A binder for this site on an SRPBCC family protein faces a mixed surface: strands and loops rich in carboxylates and threonines, interspersed with leucine, valine and tryptophan. The problem is to cover the nonpolar side chains without leaving the nearby charges stripped of water and short of partners.

Target sequence: MQTTLQKTGPAPADLVWERYMNPLLWTSWSPQIRGVDASDDRLRDGTTGTVHGPLAVEVTFEVLVVDEPARTWLWRAWVGPESLGLTLEHGVQDAVRGSGQRGTRTWLTVSGLAPLVLGYSPVAYLALGRLVS

Starting antibody Fv: VH: DVQLQESGPSLVKPSQTLSLTCSVTGDSSSSFAWSWIRKFPGNRLEYMGYVLFGGKIYYNPSLKSRISITRDTSKNQYYLDLNSVTTEDTATYYCANNNFYYWGQGTLVTVSA VL: DIVLTQSPATLSVTPGNSVSLSCRASQSVIIILHWYQQKSHESPRLLIKAAKLLVSGIPSRFSGSGSGTDFTLSINSVETEDFGMYFCQQGLTQNKTFGGGTKLEIK

Folding the sequences together gives this model.
Amino acid sequence: MQTTLQKTGPAPADLVWERYMNPLLWTSWSPQIRGVDASDDRLRDGTTGTVHGPLAVEVTFEVLVVDEPARTWLWRAWVGPESLGLTLEHGVQDAVRGSGQRGTRTWLTVSGLAPLVLGYSPVAYLALGRLVS
Amino acid sequence: DVQLQESGPSLVKPSQTLSLTCSVTGDSSSSFAWSWIRKFPGNRLEYMGYVLFGGKIYYNPSLKSRISITRDTSKNQYYLDLNSVTTEDTATYYCANNNFYYWGQGTLVTVSA
Amino acid sequence: DIVLTQSPATLSVTPGNSVSLSCRASQSVIIILHWYQQKSHESPRLLIKAAKLLVSGIPSRFSGSGSGTDFTLSINSVETEDFGMYFCQQGLTQNKTFGGGTKLEIK
Repeated sequence: MQTTLQKTGPAPADLVWERYMNPLLWTSWSPQIRGVDASDDRLRDGTTGTVHGPLAVEVTFEVLVVDEPARTWLWRAWVGPESLGLTLEHGVQDAVRGSGQRGTRTWLTVSGLAPLVLGYSPVAYLALGRLVS
Repeated sequence: DVQLQESGPSLVKPSQTLSLTCSVTGDSSSSFAWSWIRKFPGNRLEYMGYVLFGGKIYYNPSLKSRISITRDTSKNQYYLDLNSVTTEDTATYYCANNNFYYWGQGTLVTVSA
Repeated sequence: DIVLTQSPATLSVTPGNSVSLSCRASQSVIIILHWYQQKSHESPRLLIKAAKLLVSGIPSRFSGSGSGTDFTLSINSVETEDFGMYFCQQGLTQNKTFGGGTKLEIK
């Protein structure tokens, strides 16, 4: 199953991109994340690590590609076997908001088993709103 | 600027354990996940498995429980053990990072009686 | 496992001509399809990552395209140093897999 989520908000695109690229900032916009241990300070192709969630849940992740000029990145995250995982692709773009002011659009395409995609999507949608705020 | 070098014996007898070391030098801040890949005669490449930054392991199911990948982060060294080898395990063995930007030179291991 | 099928197995070309190499996946790999060159007695060298992203230091005569299951590596105006083996590789799943390779040789 695959679904795409998006949000537009007032944060500058450079800031939104930094919020994606710096794992130490993930707790600031993604309320389900309690902490992150990552192999790199800034995400790059091949960064791996662990996201610490509620109830001591540990999510393993691997960053598959980061395209800095395009401001896109693709990663996967899983608990236990990979079959219980998600593939996630993100992008950041300059946008014009409904008010006519400059802002940023971010998008997320989530792929995986239907229950996982559907269960994750509402949480992800909330987090994207905070990311662009 | 990362350099990888495989080392170990070039000849192993059937039923023994093939043991290789990958030594990583250069970027000392690197925390890549590391992989082992082998190339058989006839140019077929096979991914063998990895060890992640946090120590988590993945092995190719075709190698079942014959494979072990371990590490010594204090020496920046990564190890491959392949048990109960046969002549079909004759290949050039490479270490690489998990996105395959950096590869070692490769080491040919021949399994022969 | 995701099977990658490369075609043709061998491609003979006169330097200066352009070629395209095919990689087909047994199921979608989205865009996580990479291309490598391997010359005799050398290690594989990453050329193209994520279907179309040229790696730093690789000549611009190399390009990649495709998504899902069908991918193409193109070499515009082949040079003598380009002869060798070319492999595709999917990185979407933990059990990463390689194609069988295409040998690019002088005609």

Heavy- and light-chain residues carry the prefixes H: and L: and are numbered sequentially along each chain; unprefixed residues belong to the target. All structures and binding outcomes are computed predictions of the interface and its quality, and none rests on experiment.

Predicted affinity after H:S30N+L:I30E stands far below that of the starting design, which remains the running best. H:S30 in CDR-H1 has no lasting contact with the target, and L:I30 in CDR-L1 only grazes L74 and T87. The mutant cannot be placed reliably on the target. A carboxylate beside a leucine on an acidic surface may be costly, but the effects of the two mutations cannot be separated.

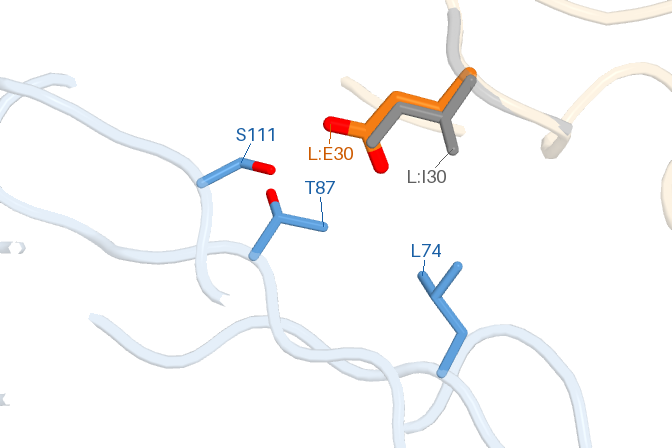
L:I30E is laid onto the earlier pose near target L74, T87 and S111, with the old side chain gray, the new one orange and target residues blue. Here and below, any dashes link polar atoms that lie close in one sampled model; the text counts only contacts that most of the models share.

If L:I32T were made, binding would probably be severely compromised. This CDR-L1 isoleucine rests against target L64 and L74, and with threonine no dependable binding mode emerges. Threonine keeps the branched shape but is smaller and brings a hydroxyl, which presumably finds no hydrogen-bond partner against the leucines.

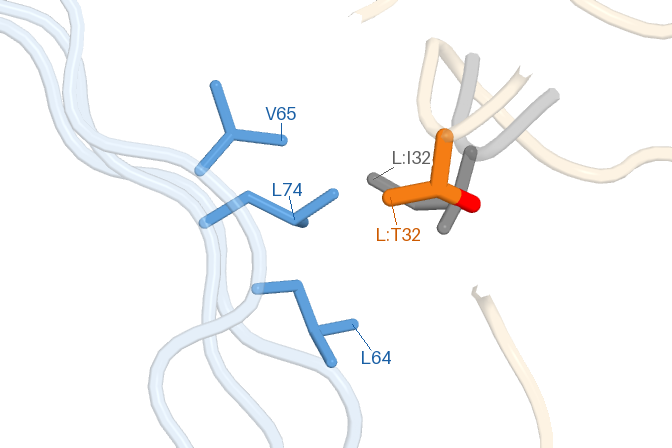
L:I32T is shown with target L64, V65 and L74.

Relative to the running best, L:L53K is predicted to bind far worse. L:L53 in CDR-L2 lies against target D67, so lysine might seem to offer a salt bridge, yet the modelled complex becomes uncertain. One reading is that the position needs nonpolar packing, and that a nearby acid does not repay the cost of desolvating an amine.

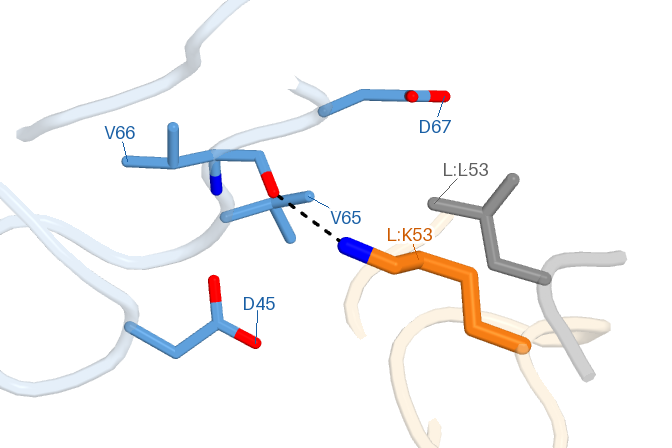
L:L53K is shown with target D45, V65, V66 and D67.

As a variant of the running best, H:F53P is predicted to be about equally effective, and it is not carried forward. The CDR-H2 phenylalanine covers target A38 and S39, whereas proline makes no persistent contact. Packing of H:S31 against S39 and of H:F32 against R44 also disappears. New hydrogen bonds to S39, from the H:F32 backbone and from H:N98, may offset these losses.

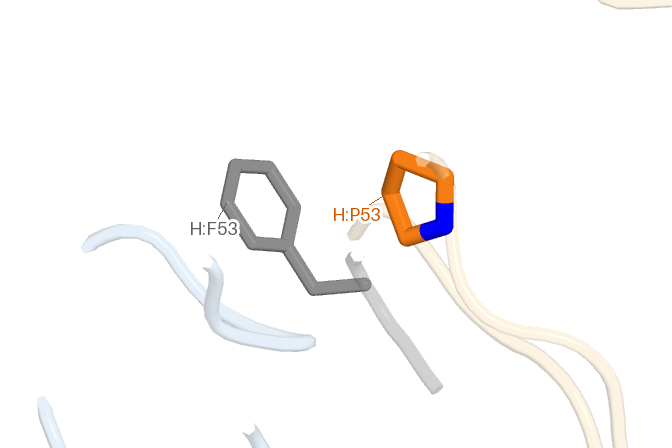
H:F53P is shown with the old binder laid onto the new pose and no target residue close enough to draw.

Computed affinity after H:L52T+L:T93G falls far below that of the running best. H:L52 in CDR-H2 sits against target T48, while L:T93 in CDR-L3 only brushes R76 and E82. The mutant has no trustworthy pose. Reduced nonpolar cover of T48, a loop loosened by glycine, or both could be responsible.

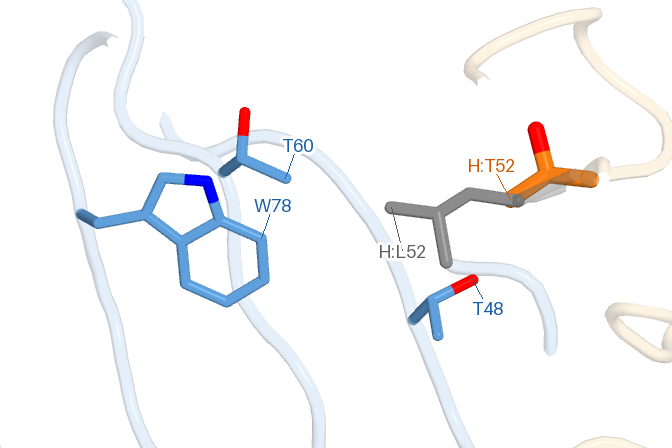
H:L52T is laid onto the earlier pose near target T48, T60 and W78.

If H:N99Y+L:L53I were made, binding would be expected to suffer greatly. H:N99 in CDR-H3 lies against target D45 and hydrogen-bonds to its backbone, and L:L53 meets D67. The placement of the replacements is unresolved. Tyrosine may be too large for the space by D45, although the branching of isoleucine close to the backbone could also disturb packing.

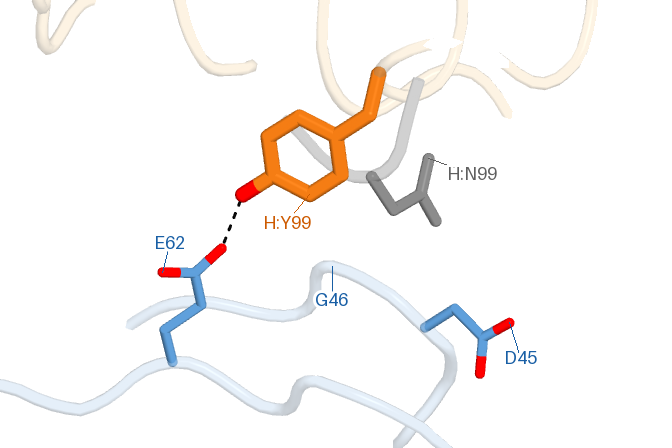
H:N99Y is shown with target D45, G46 and E62.

Relative to the running best, H:N99H+L:K49Y is predicted to bind much worse. Both original residues engage target D45, with the framework lysine L:K49 supplying a salt bridge. Tyrosine cannot replace that charge, and histidine adds a ring beside the same aspartate. Either change might explain why no convincing complex is found.

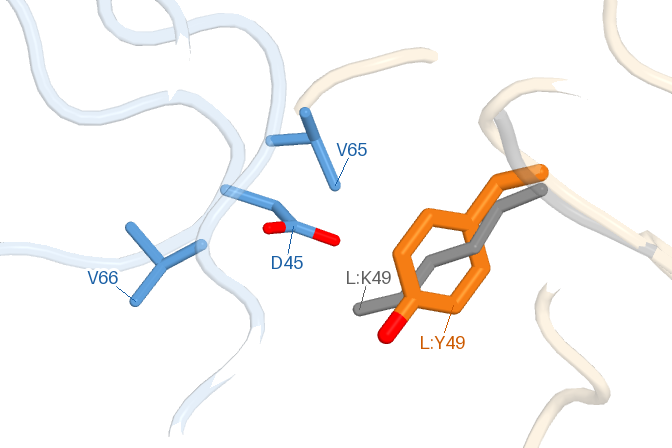
L:K49Y is laid onto the earlier pose near target D45, V65 and V66.

As a variant of the running best, H:K56R+L:G91D is a far weaker binder in the prediction. H:K56 in CDR-H2 makes only marginal contact with target T60, as does L:G91 in CDR-L3 with L64. The mutant's orientation is undetermined. Arginine conserves charge, so an aspartate introduced beside L64 is the more suspect change, though neither is tested alone.

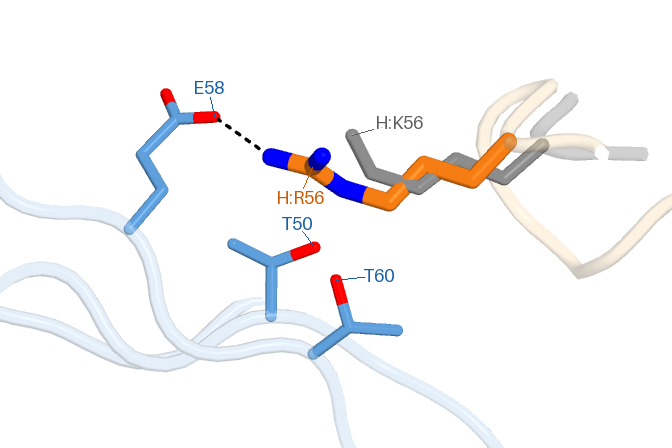
H:K56R is shown with target T50, E58 and T60.

Predicted affinity after H:N99D stands far below that of the running best, still the starting design. Aspartate nearly matches asparagine in shape, but its side chain cannot donate a hydrogen bond to the target D45 backbone, and it brings a negative charge next to that acid. Repulsion is a plausible cause, although there is no reliable pose to confirm it.

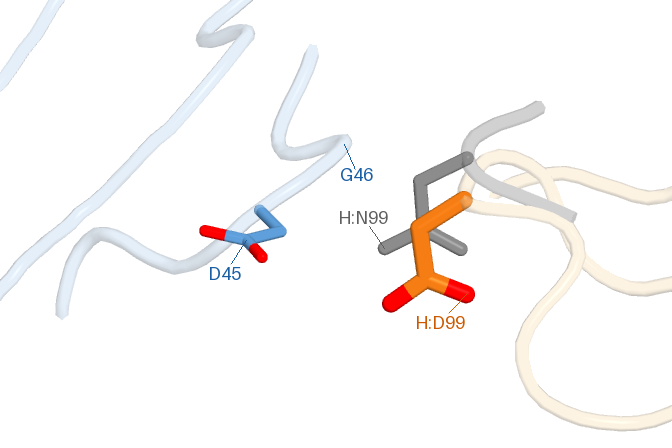
H:N99D is shown with target D45 and G46.

If L:I31Y were made, binding would be expected to improve, and this mutant becomes the running best. Isoleucine at this CDR-L1 position contacts target L74. Tyrosine keeps that contact and also reaches E89, lying against it and forming a hydrogen bond. The gain probably reflects a side chain suited to both neighbors, with a ring for the leucine and a hydroxyl for the carboxylate.

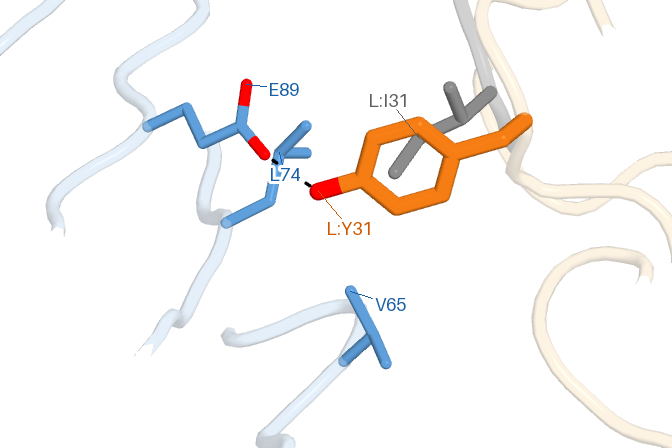
L:I31Y is shown with target V65, L74 and E89.

Relative to the new running best, H:F53I is predicted to bind far worse. In this background the phenylalanine spans target D37, A38 and S39, while isoleucine scarcely reaches S39. A new salt bridge from H:K56 to E58 and a hydrogen bond from the L:Q94 backbone to E82 evidently do not compensate. Loss of the ring cannot be the whole explanation, since proline is tolerated in the starting design; the difference may lie in the hydrogen bonds to S39 that accompany proline.

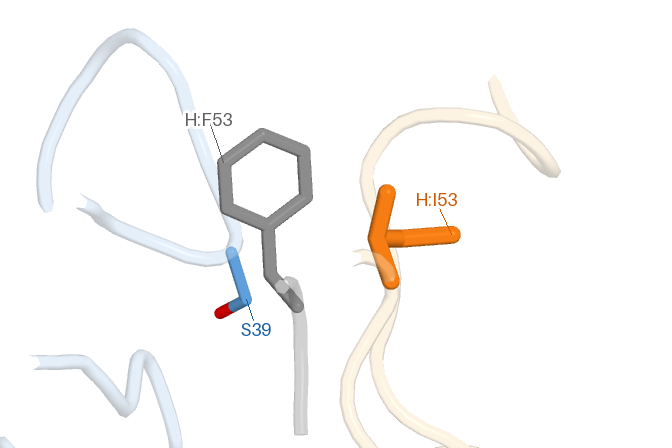
H:F53I is shown near target S39, with the old binder laid onto the new pose.

As a variant of the running best, L:I32V+L:L53M is predicted to be a stronger binder, and both mutations are carried forward alongside L:I31Y. Valine keeps the contact with target L64 and exchanges L74 for V65, which L:Y31 now also meets. Methionine settles against D67, where leucine in this background only skims V65 and D67.

The smaller valine may let CDR-L1 sit closer, and flexible methionine may reach farther without adding charge, but neither can be credited alone. Valine is nearly the same shape as threonine, which suggests that the earlier loss with L:I32T owes more to polarity than to size.

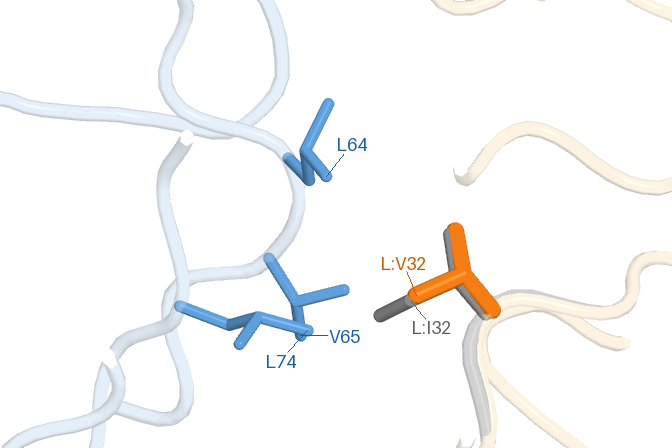
L:I32V is shown with target L64, V65 and L74.

Modelled affinity after H:N99S stands roughly level with that of the running best, so asparagine is retained. Serine still lies against target D45 but loses the hydrogen bond to its backbone, while H:S31 gains one to the backbone of S39. The bond to D45 therefore appears dispensable, or at least replaceable. A small, neutral polar side chain may be what matters here, which would fit the results for aspartate and for the mutants containing tyrosine or histidine.

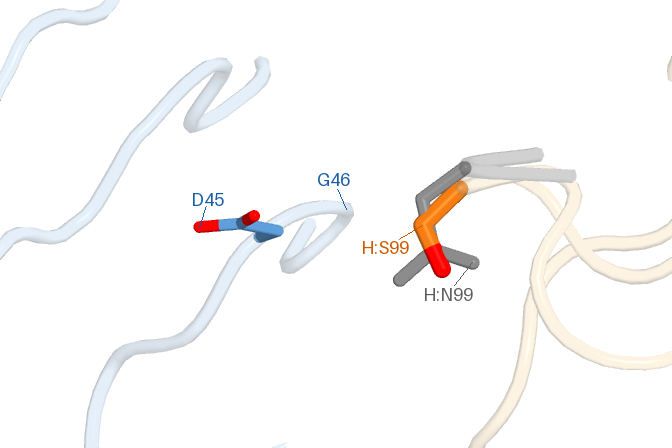
H:N99S is shown with target D45 and G46.

If H:G54N were made, predicted binding would be essentially untouched, and the running best keeps its glycine. This CDR-H2 position has no stable target contact, and asparagine adds only a glancing one with T50. H:S31 again gains a hydrogen bond to the S39 backbone. The position seems too peripheral for the added amide to matter.

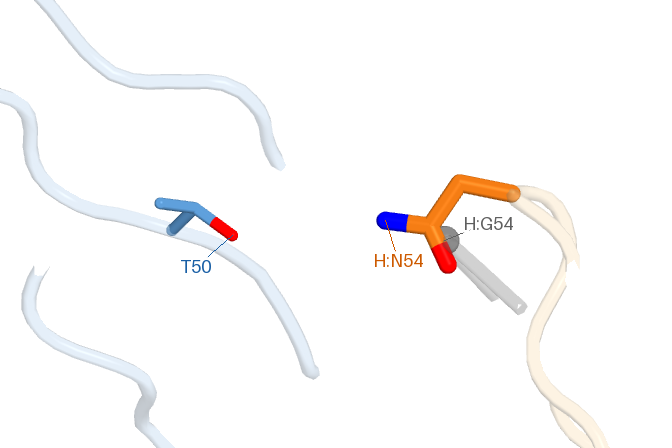
H:G54N is shown with target T50.

Relative to the running best, L:Q94T is predicted to bind better, and it is adopted. Glutamine at this CDR-L3 position rests against target E82. Threonine contacts both W78 and E82 and hydrogen-bonds to the latter, plausibly because its methyl and hydroxyl suit an indole and a carboxylate lying close together. The heavy chain gains as well: H:Y50 meets E62 and hydrogen-bonds to it, and H:Y58 hydrogen-bonds to W78. The shorter side chain may allow these tyrosines to approach the target.

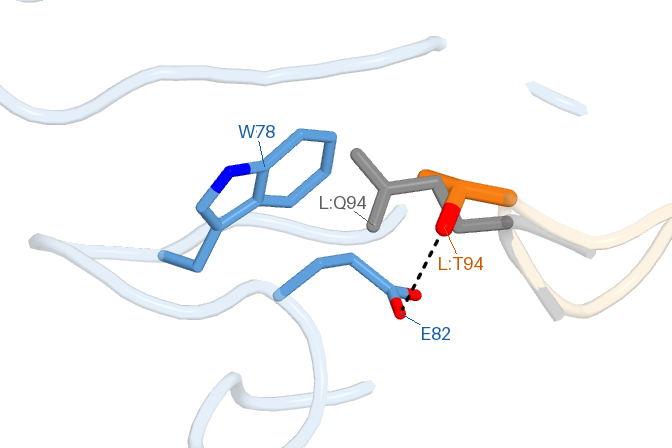
L:Q94T is shown with target W78 and E82.

The best design overall is L:I31Y+L:I32V+L:L53M+L:Q94T, with the heavy chain unchanged. It is predicted to bind far better than the starting design, and its interface is modelled with confidence.

Final sequence: VH: DVQLQESGPSLVKPSQTLSLTCSVTGDSSSSFAWSWIRKFPGNRLEYMGYVLFGGKIYYNPSLKSRISITRDTSKNQYYLDLNSVTTEDTATYYCANNNFYYWGQGTLVTVSA VL: DIVLTQSPATLSVTPGNSVSLSCRASQSVIYVLHWYQQKSHESPRLLIKAAKMLVSGIPSRFSGSGSGTDFTLSINSVETEDFGMYFCQQGLTTNKTFGGGTKLEIK

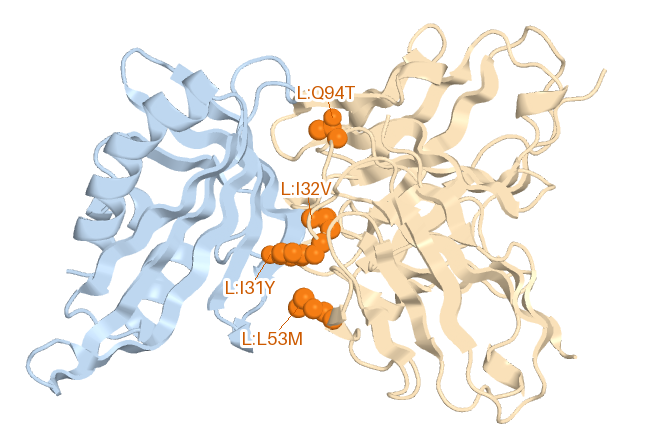
The final complex shows the target in pale blue and the binder in pale orange, with side chains that differ from the start as orange spheres.

For this target, the predictions favor nonpolar cover of L64, V65 and L74, bordered by partners for the acids. That means a compact aliphatic residue such as L:V32, supported by L:A50 against V65 and an uncharged, flexible L:M53 against D67. Where a hydrophobic target residue adjoins a glutamate, they favor side chains that combine nonpolar surface with a hydroxyl: L:Y31 for L74 and E89, and L:T94 for W78 and E82.

The modelled interface also relies on inherited contacts, most of them not tested singly. L:K49 and L:K96 form salt bridges with D45 and E62, and H:N98 hydrogen-bonds to E62 and the G46 backbone. H:Y50, H:K56 and H:Y58 bond to E62, T60 and W78, respectively, while H:L52 and the aromatic H:F53 together cover A38, S39 and T48. Beside D45, a small neutral residue such as H:N99 or serine is preferred.

The predictions argue against an acid in place of H:N99, a polar group in place of L:V32, lysine in place of L:M53 and isoleucine in place of H:F53. Less certainly, because the evidence comes from paired mutations, they also disfavor bulky rings around D45 and new carboxylates beside the target's leucines.